# A minibinder against Pasteurellaceae immunity protein 26

The binder covers a largely hydrophobic patch of strand and loop residues on immunity protein 26 from Pasteurellaceae. All structures and outcomes here are computed, and none has been confirmed by experiment.

The target, possibly one domain of the full protein: MKKIQFKEGDLFFINDIKVGKKVFSFENKYRLGKLIYISSLFKDMIGFIPSEDTFNTIPENLNEIKFLENVIYTGNSELKNSNWKIIGYQNITNNEITLTKRRVANAIMIKDDEIRICTDDDYKKYKNQGIAGLAAVHYLLTNI

The starting 64-residue binder: MLTKEEIIELAKGALRVEFGEDIDFGSDEEFVEKYFKKDFSDVENPINKAFLKYLLKQYKEQNQ

The binder meets the target mainly through helices 1 and 3. A script chooses the mutations, all in the binder, and each mutant is built from and compared with the incumbent, the best design so far.

## Q58K

Q58K gives a predicted loss. Q58, on helix 3, has no steady contact with the target, yet with positively charged lysine there the binder cannot be placed reliably. The contacts do not explain why.

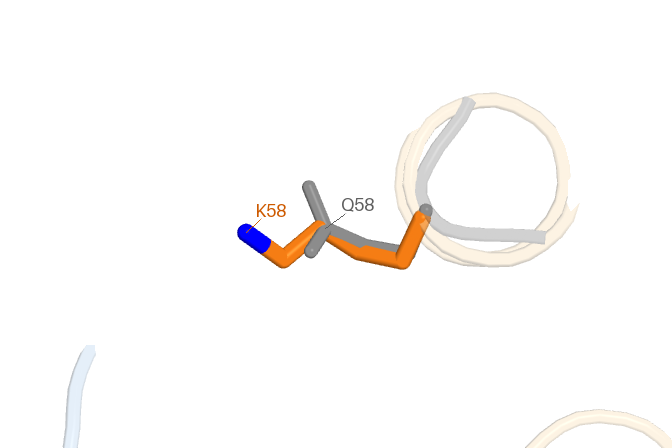
Q58K overlaid on the earlier pose, with no target residue near enough to draw; close-ups show old side chains in gray, new ones in orange and target residues in blue. Only one of the repeated predictions is pictured each time, with dashes for its possible hydrogen bonds; the discussion ignores those that don't recur across predictions.

## L10I

The result of L10I is a predicted loss. L10, on helix 1, rests against target N106, A107 and I117, while the mutant's placement is uncertain. Isoleucine is equally hydrophobic but branches nearer the backbone, so leucine's shape or greater helix preference may matter.

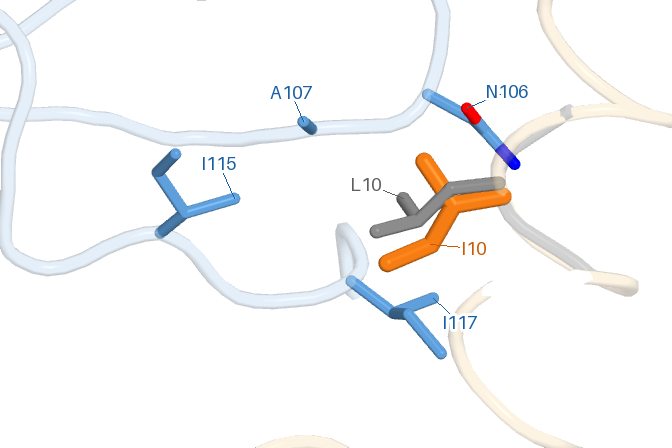
L10I overlaid on the earlier pose, with target N106, A107, I115 and I117.

## E6M

E6M leaves the prediction essentially unchanged and is not kept. On helix 1, E6 lies against target I117, whereas methionine only grazes target I115. Binder L10 trades its packing against target N106 for a backbone hydrogen bond, and binder Y54 loses target I115. The extra hydrophobicity brings no evident benefit.

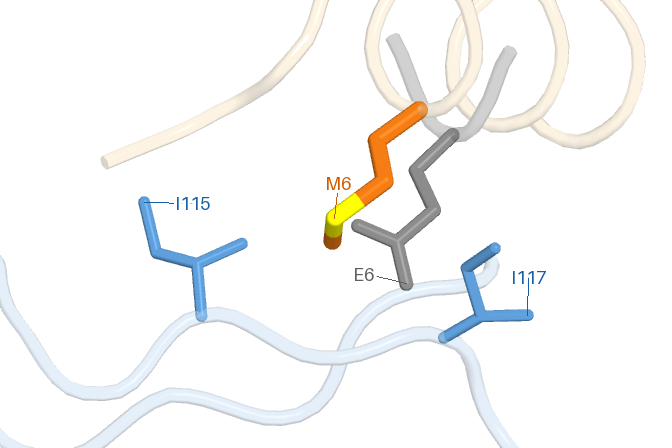
E6M with target I115 and I117.

## E6R/A14L

E6R/A14L produces a predicted loss. Arginine reverses the charge beside target I117, and leucine adds bulk on helix 1 where alanine just brushes target A105 and N106. No dependable binding arrangement emerges, and either mutation could be responsible.

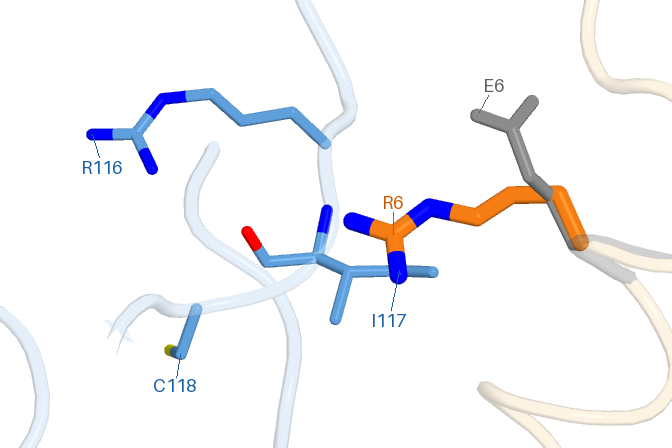
E6R overlaid on the earlier pose, with target R116, I117 and C118.

## L2Y

A predicted loss follows L2Y. L2, in the loop before helix 1, leans on target I115, but the tyrosine mutant has no clear position on the target. A broad, rigid ring may suit this aliphatic contact less well.

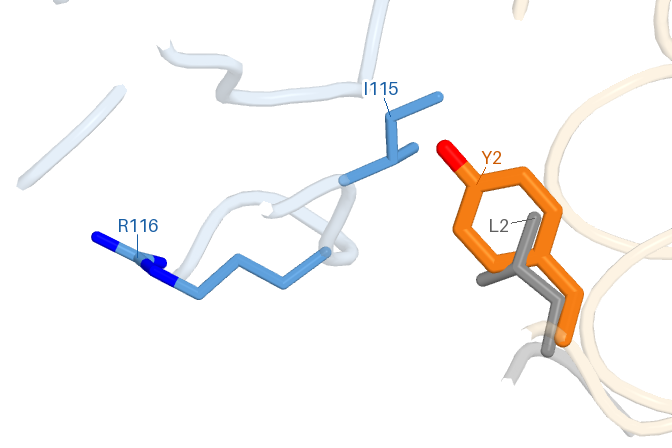
L2Y overlaid on the earlier pose, with target I115 and R116.

## A50I/F51L

For A50I/F51L, the outcome is a predicted loss. On helix 3, A50 touches target F42, and F51 covers target strand residues V104, A107 and M109. The mutant is not placed with confidence. Crowding at 50 and a smaller hydrophobic surface at 51 are both plausible causes.

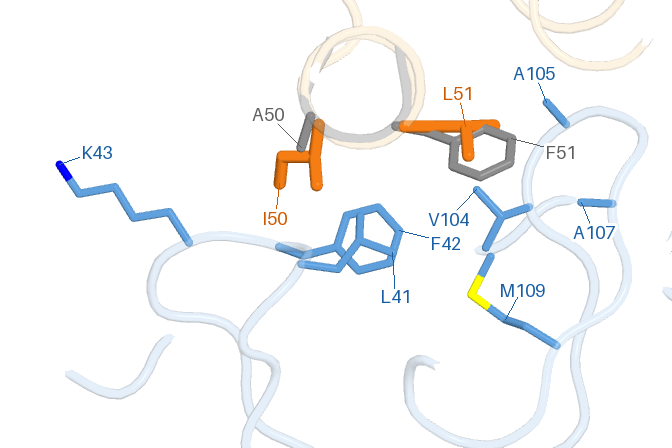
A50I/F51L overlaid on the earlier pose, with target residues including F42, V104, A107 and M109.

## E6S/I47Y

E6S/I47Y brings a predicted loss. Serine shortens the side chain that reaches target I117, while tyrosine puts a ring on helix 3 where I47 meets target F42 and Q129. The modelled interface becomes unreliable, and the two effects cannot be separated.

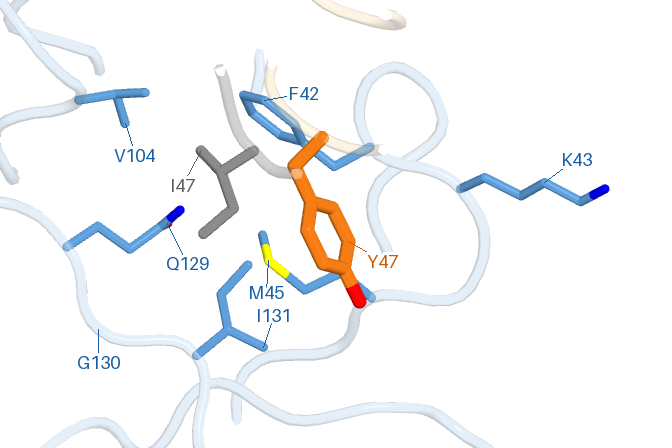
I47Y with target residues including F42, V104 and Q129.

## E6D/L10I

E6D/L10I comes out as a predicted loss. Both original residues contact target I117, and the mutant has no well-defined placement. Aspartate keeps the negative charge with less reach, but its effect is unclear because L10I is already unfavorable alone.

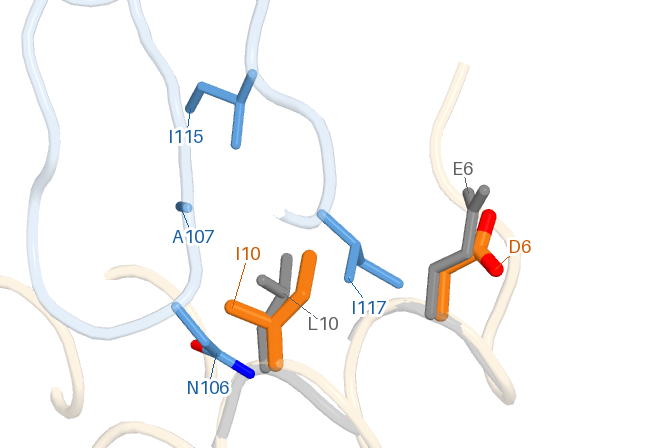
E6D/L10I overlaid on the earlier pose, with target N106, A107, I115 and I117.

## G13S

G13S leads to a predicted loss. G13, on helix 1, only skims target N106, and with serine the docking is uncertain. The target loop may pass too close to leave room for a side chain.

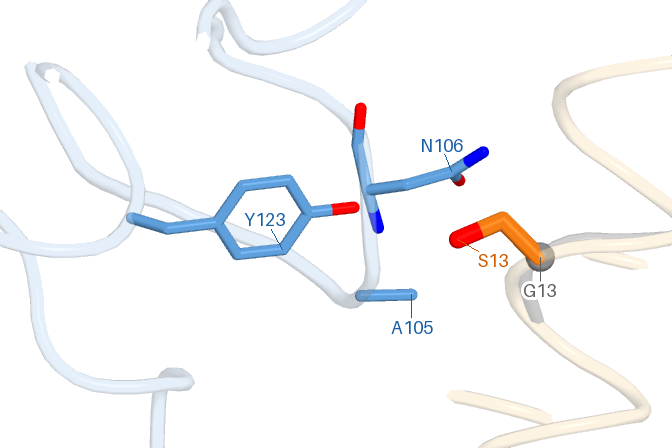
G13S overlaid on the earlier pose, with target A105, N106 and Y123.

## L10I/F51V

With L10I/F51V there is a predicted loss. L10 and F51 reach target A107 from different helices, and replacing both leaves no trustworthy arrangement. Valine would probably cover less of target V104 and M109 than the ring does, though L10I could account for the result.

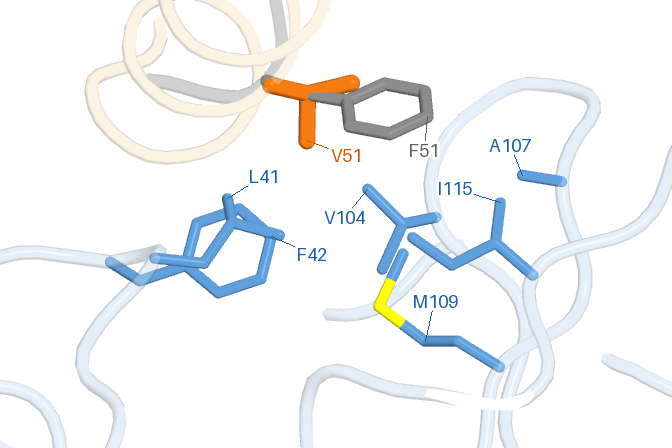
F51V overlaid on the earlier pose, with target residues including V104, A107 and M109.

## G13L/F51M

G13L/F51M yields a predicted loss. Leucine adds bulk beside target N106, and flexible methionine replaces the flat ring over target V104, A107 and M109. The binder's position becomes doubtful. Crowding at 13 would agree with G13S, but methionine may also contribute.

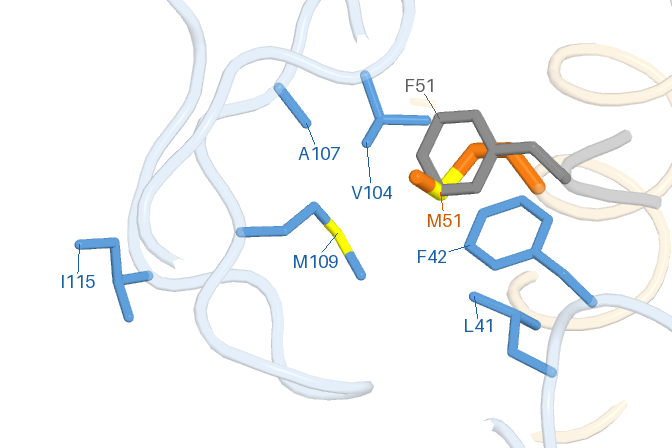
F51M with target residues including V104, A107 and M109.

## E6N/Y54M

The pair E6N/Y54M registers a predicted loss. Asparagine removes the charge beside target I117, and methionine replaces the helix 3 ring that spans target L41 and I115. No convincing interface results. The ring may bridge those residues better, but Y54M is not tested alone.

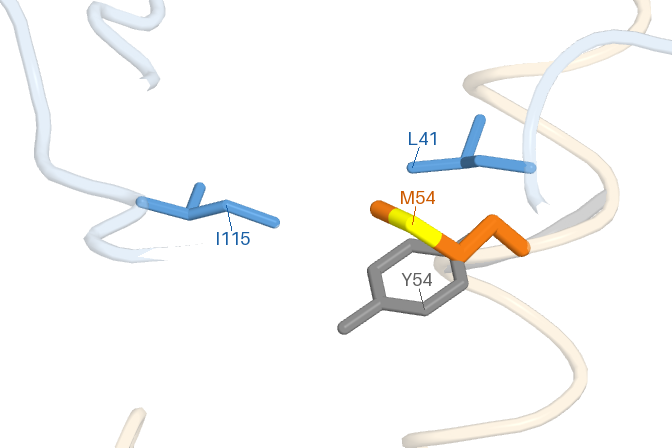
Y54M overlaid on the earlier pose, with target L41 and I115.

## L10Y/I47W

L10Y/I47W results in a predicted loss. Large aromatics replace the aliphatic side chains against target N106, A107 and I117 and against target F42 and Q129. The mutant cannot be docked reliably, perhaps because one or both rings fit poorly.

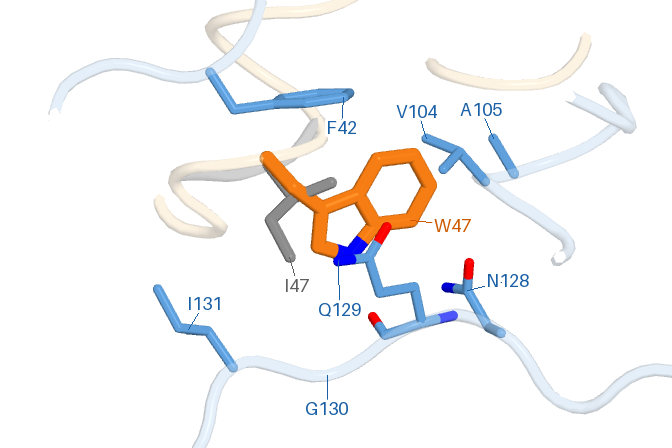
I47W overlaid on the earlier pose, with target residues including F42, V104 and Q129.

## A50S

A50S gives a large predicted gain and becomes the incumbent. Serine lies against target F42 just as alanine does, and binder F51 now contacts F42 too. A small side chain with an added hydroxyl may let helix 3 settle better against this ring. No new hydrogen bond to the target appears, so the contacts only partly explain the size of the gain.

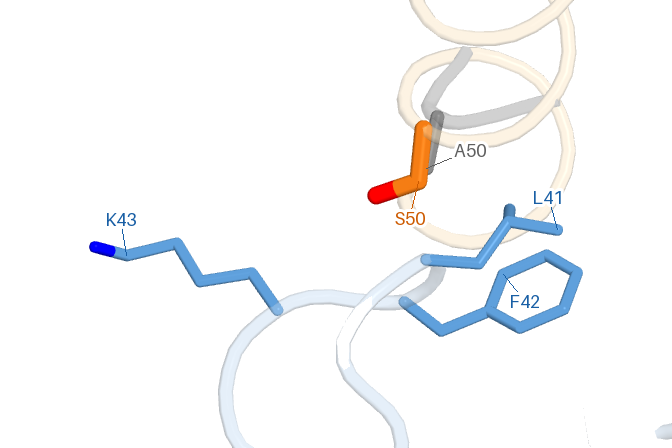
A50S with target L41, F42 and K43.

## V17N/S27T

V17N/S27T adds a predicted gain, and both mutations join A50S in the incumbent. On helix 1, N17 keeps valine's contact with target A105 and forms a hydrogen bond to target N128, which a hydrocarbon side chain cannot do. Binder I47 also gains target V104. Loop position 27 has no steady target contact before or after. The hydrogen bond is a plausible explanation, but neither mutation is tested alone.

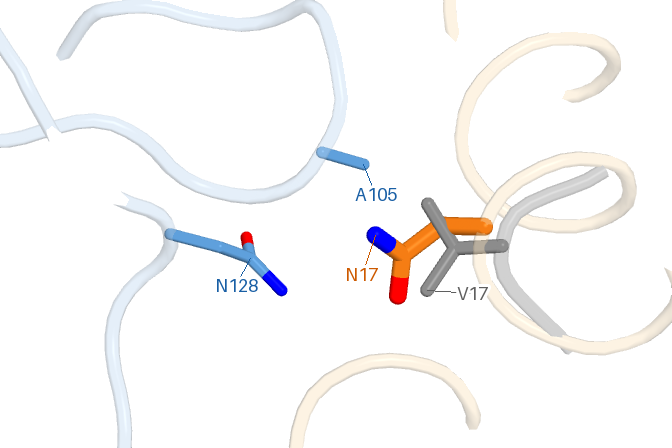
V17N with target A105 and N128.

## L10A/F51A

L10A/F51A causes a large predicted loss. In the incumbent, L10 meets target N106, A107 and I117, and F51 meets target F42, V104, A107, M109 and I115. The mutant has no reliable placement, probably because the alanines strip hydrophobic surface from the middle of the interface.

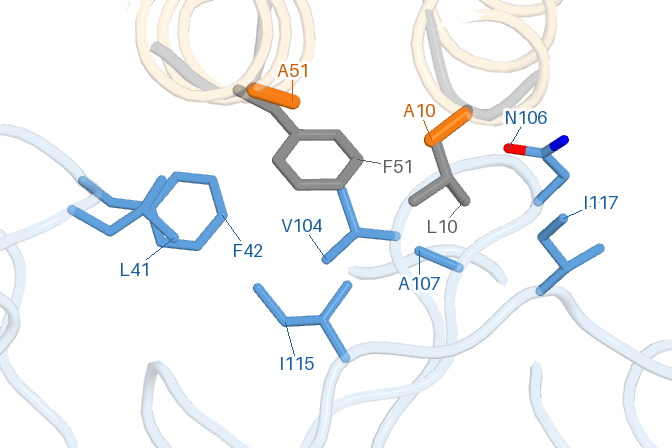
L10A/F51A overlaid on the earlier pose, with target residues including F42, V104, A107 and I117.

## L10E/I47M

A large predicted loss accompanies L10E/I47M. Glutamate puts a charge where leucine covers target A107 and I117. Methionine replaces an isoleucine now nestled among target F42, V104, Q129, G130 and I131. The docking becomes uncertain. Burying a charge is usually costly, though the change of shape at 47 may also matter.

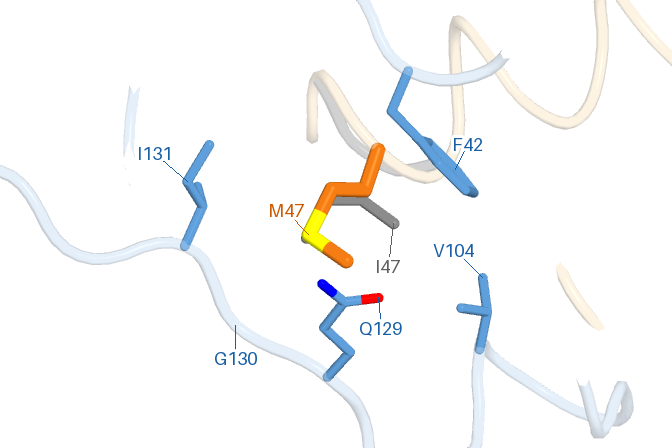
I47M overlaid on the earlier pose, with target F42, V104, Q129, G130 and I131.

## L56P

L56P shows a large predicted loss. L56 makes no steady target contact, yet the mutant cannot be positioned with confidence. Proline lacks the backbone NH that a helix needs, so it probably distorts helix 3, which carries binder I47, S50, F51 and Y54.

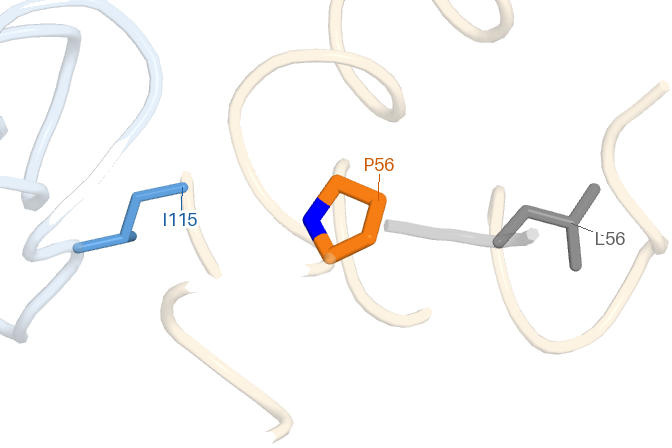
L56P overlaid on the earlier pose, with target I115.

## F25L

F25L is neutral in the prediction, and the incumbent stays. Neither phenylalanine nor leucine at this loop position makes steady contact with the target, which is consistent with the lack of effect.

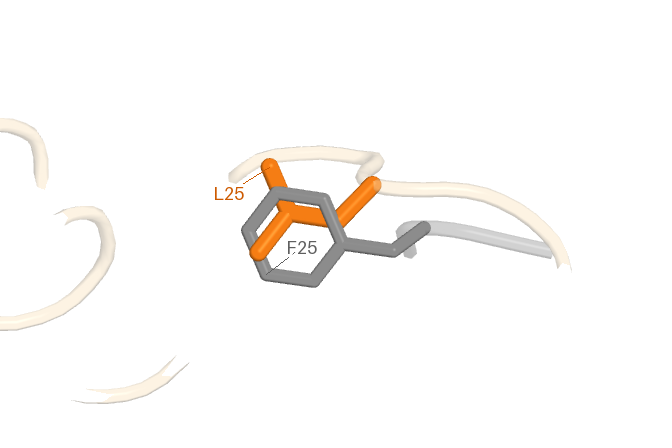
F25L, with no target residue near enough to draw.

## The resulting design: V17N/S27T/A50S

The best design carries V17N/S27T/A50S, with a confidently modelled interface and a large predicted gain over the start.

Its sequence: MLTKEEIIELAKGALRNEFGEDIDFGTDEEFVEKYFKKDFSDVENPINKSFLKYLLKQYKEQNQ

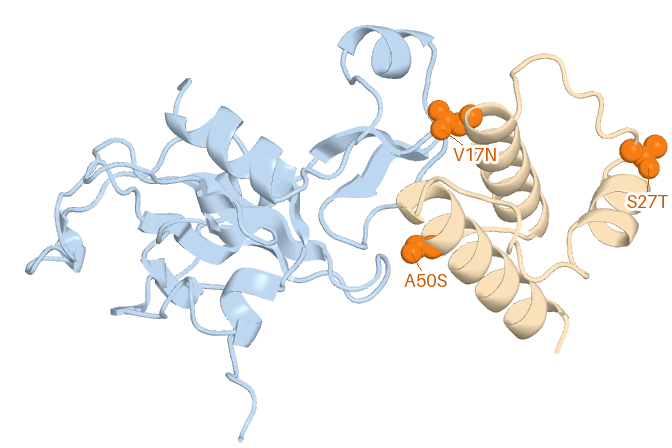
The final complex, with the target in pale blue, the binder in pale orange and the V17N/S27T/A50S side chains as orange spheres.

## What the target wants from a binder

The predictions favor a hydrophobic center built from binder L10, against target N106, A107 and I117, and binder F51, against target F42, V104, A107, M109 and I115. Binder I47 fills the space by target F42, V104 and Q129 to I131, and binder Y54 bridges target L41 and I115. Leucine is preferred even to isoleucine at 10. The case for isoleucine at 47 and aromatics at 51 and 54 is less direct, since these change only in double mutants.

Around that center, the predictions favor small serine at binder position 50, beside target F42, which is the only gain traced to a single mutation. Asparagine at 17 appears to suit target N128. Leucine is preferred to tyrosine at 2, and glycine to serine at 13. Binder E9 contributes a hydrogen bond to target N106 involving the backbone but is never varied, and position 6 accepts glutamate or methionine.

The predictions argue against adding bulk at 13, shrinking 10 and 51 together, and putting proline or the lysine at 58 into helix 3. A charge at 10 and large side chains at 47 or 50 also look risky, although that evidence comes from paired mutations.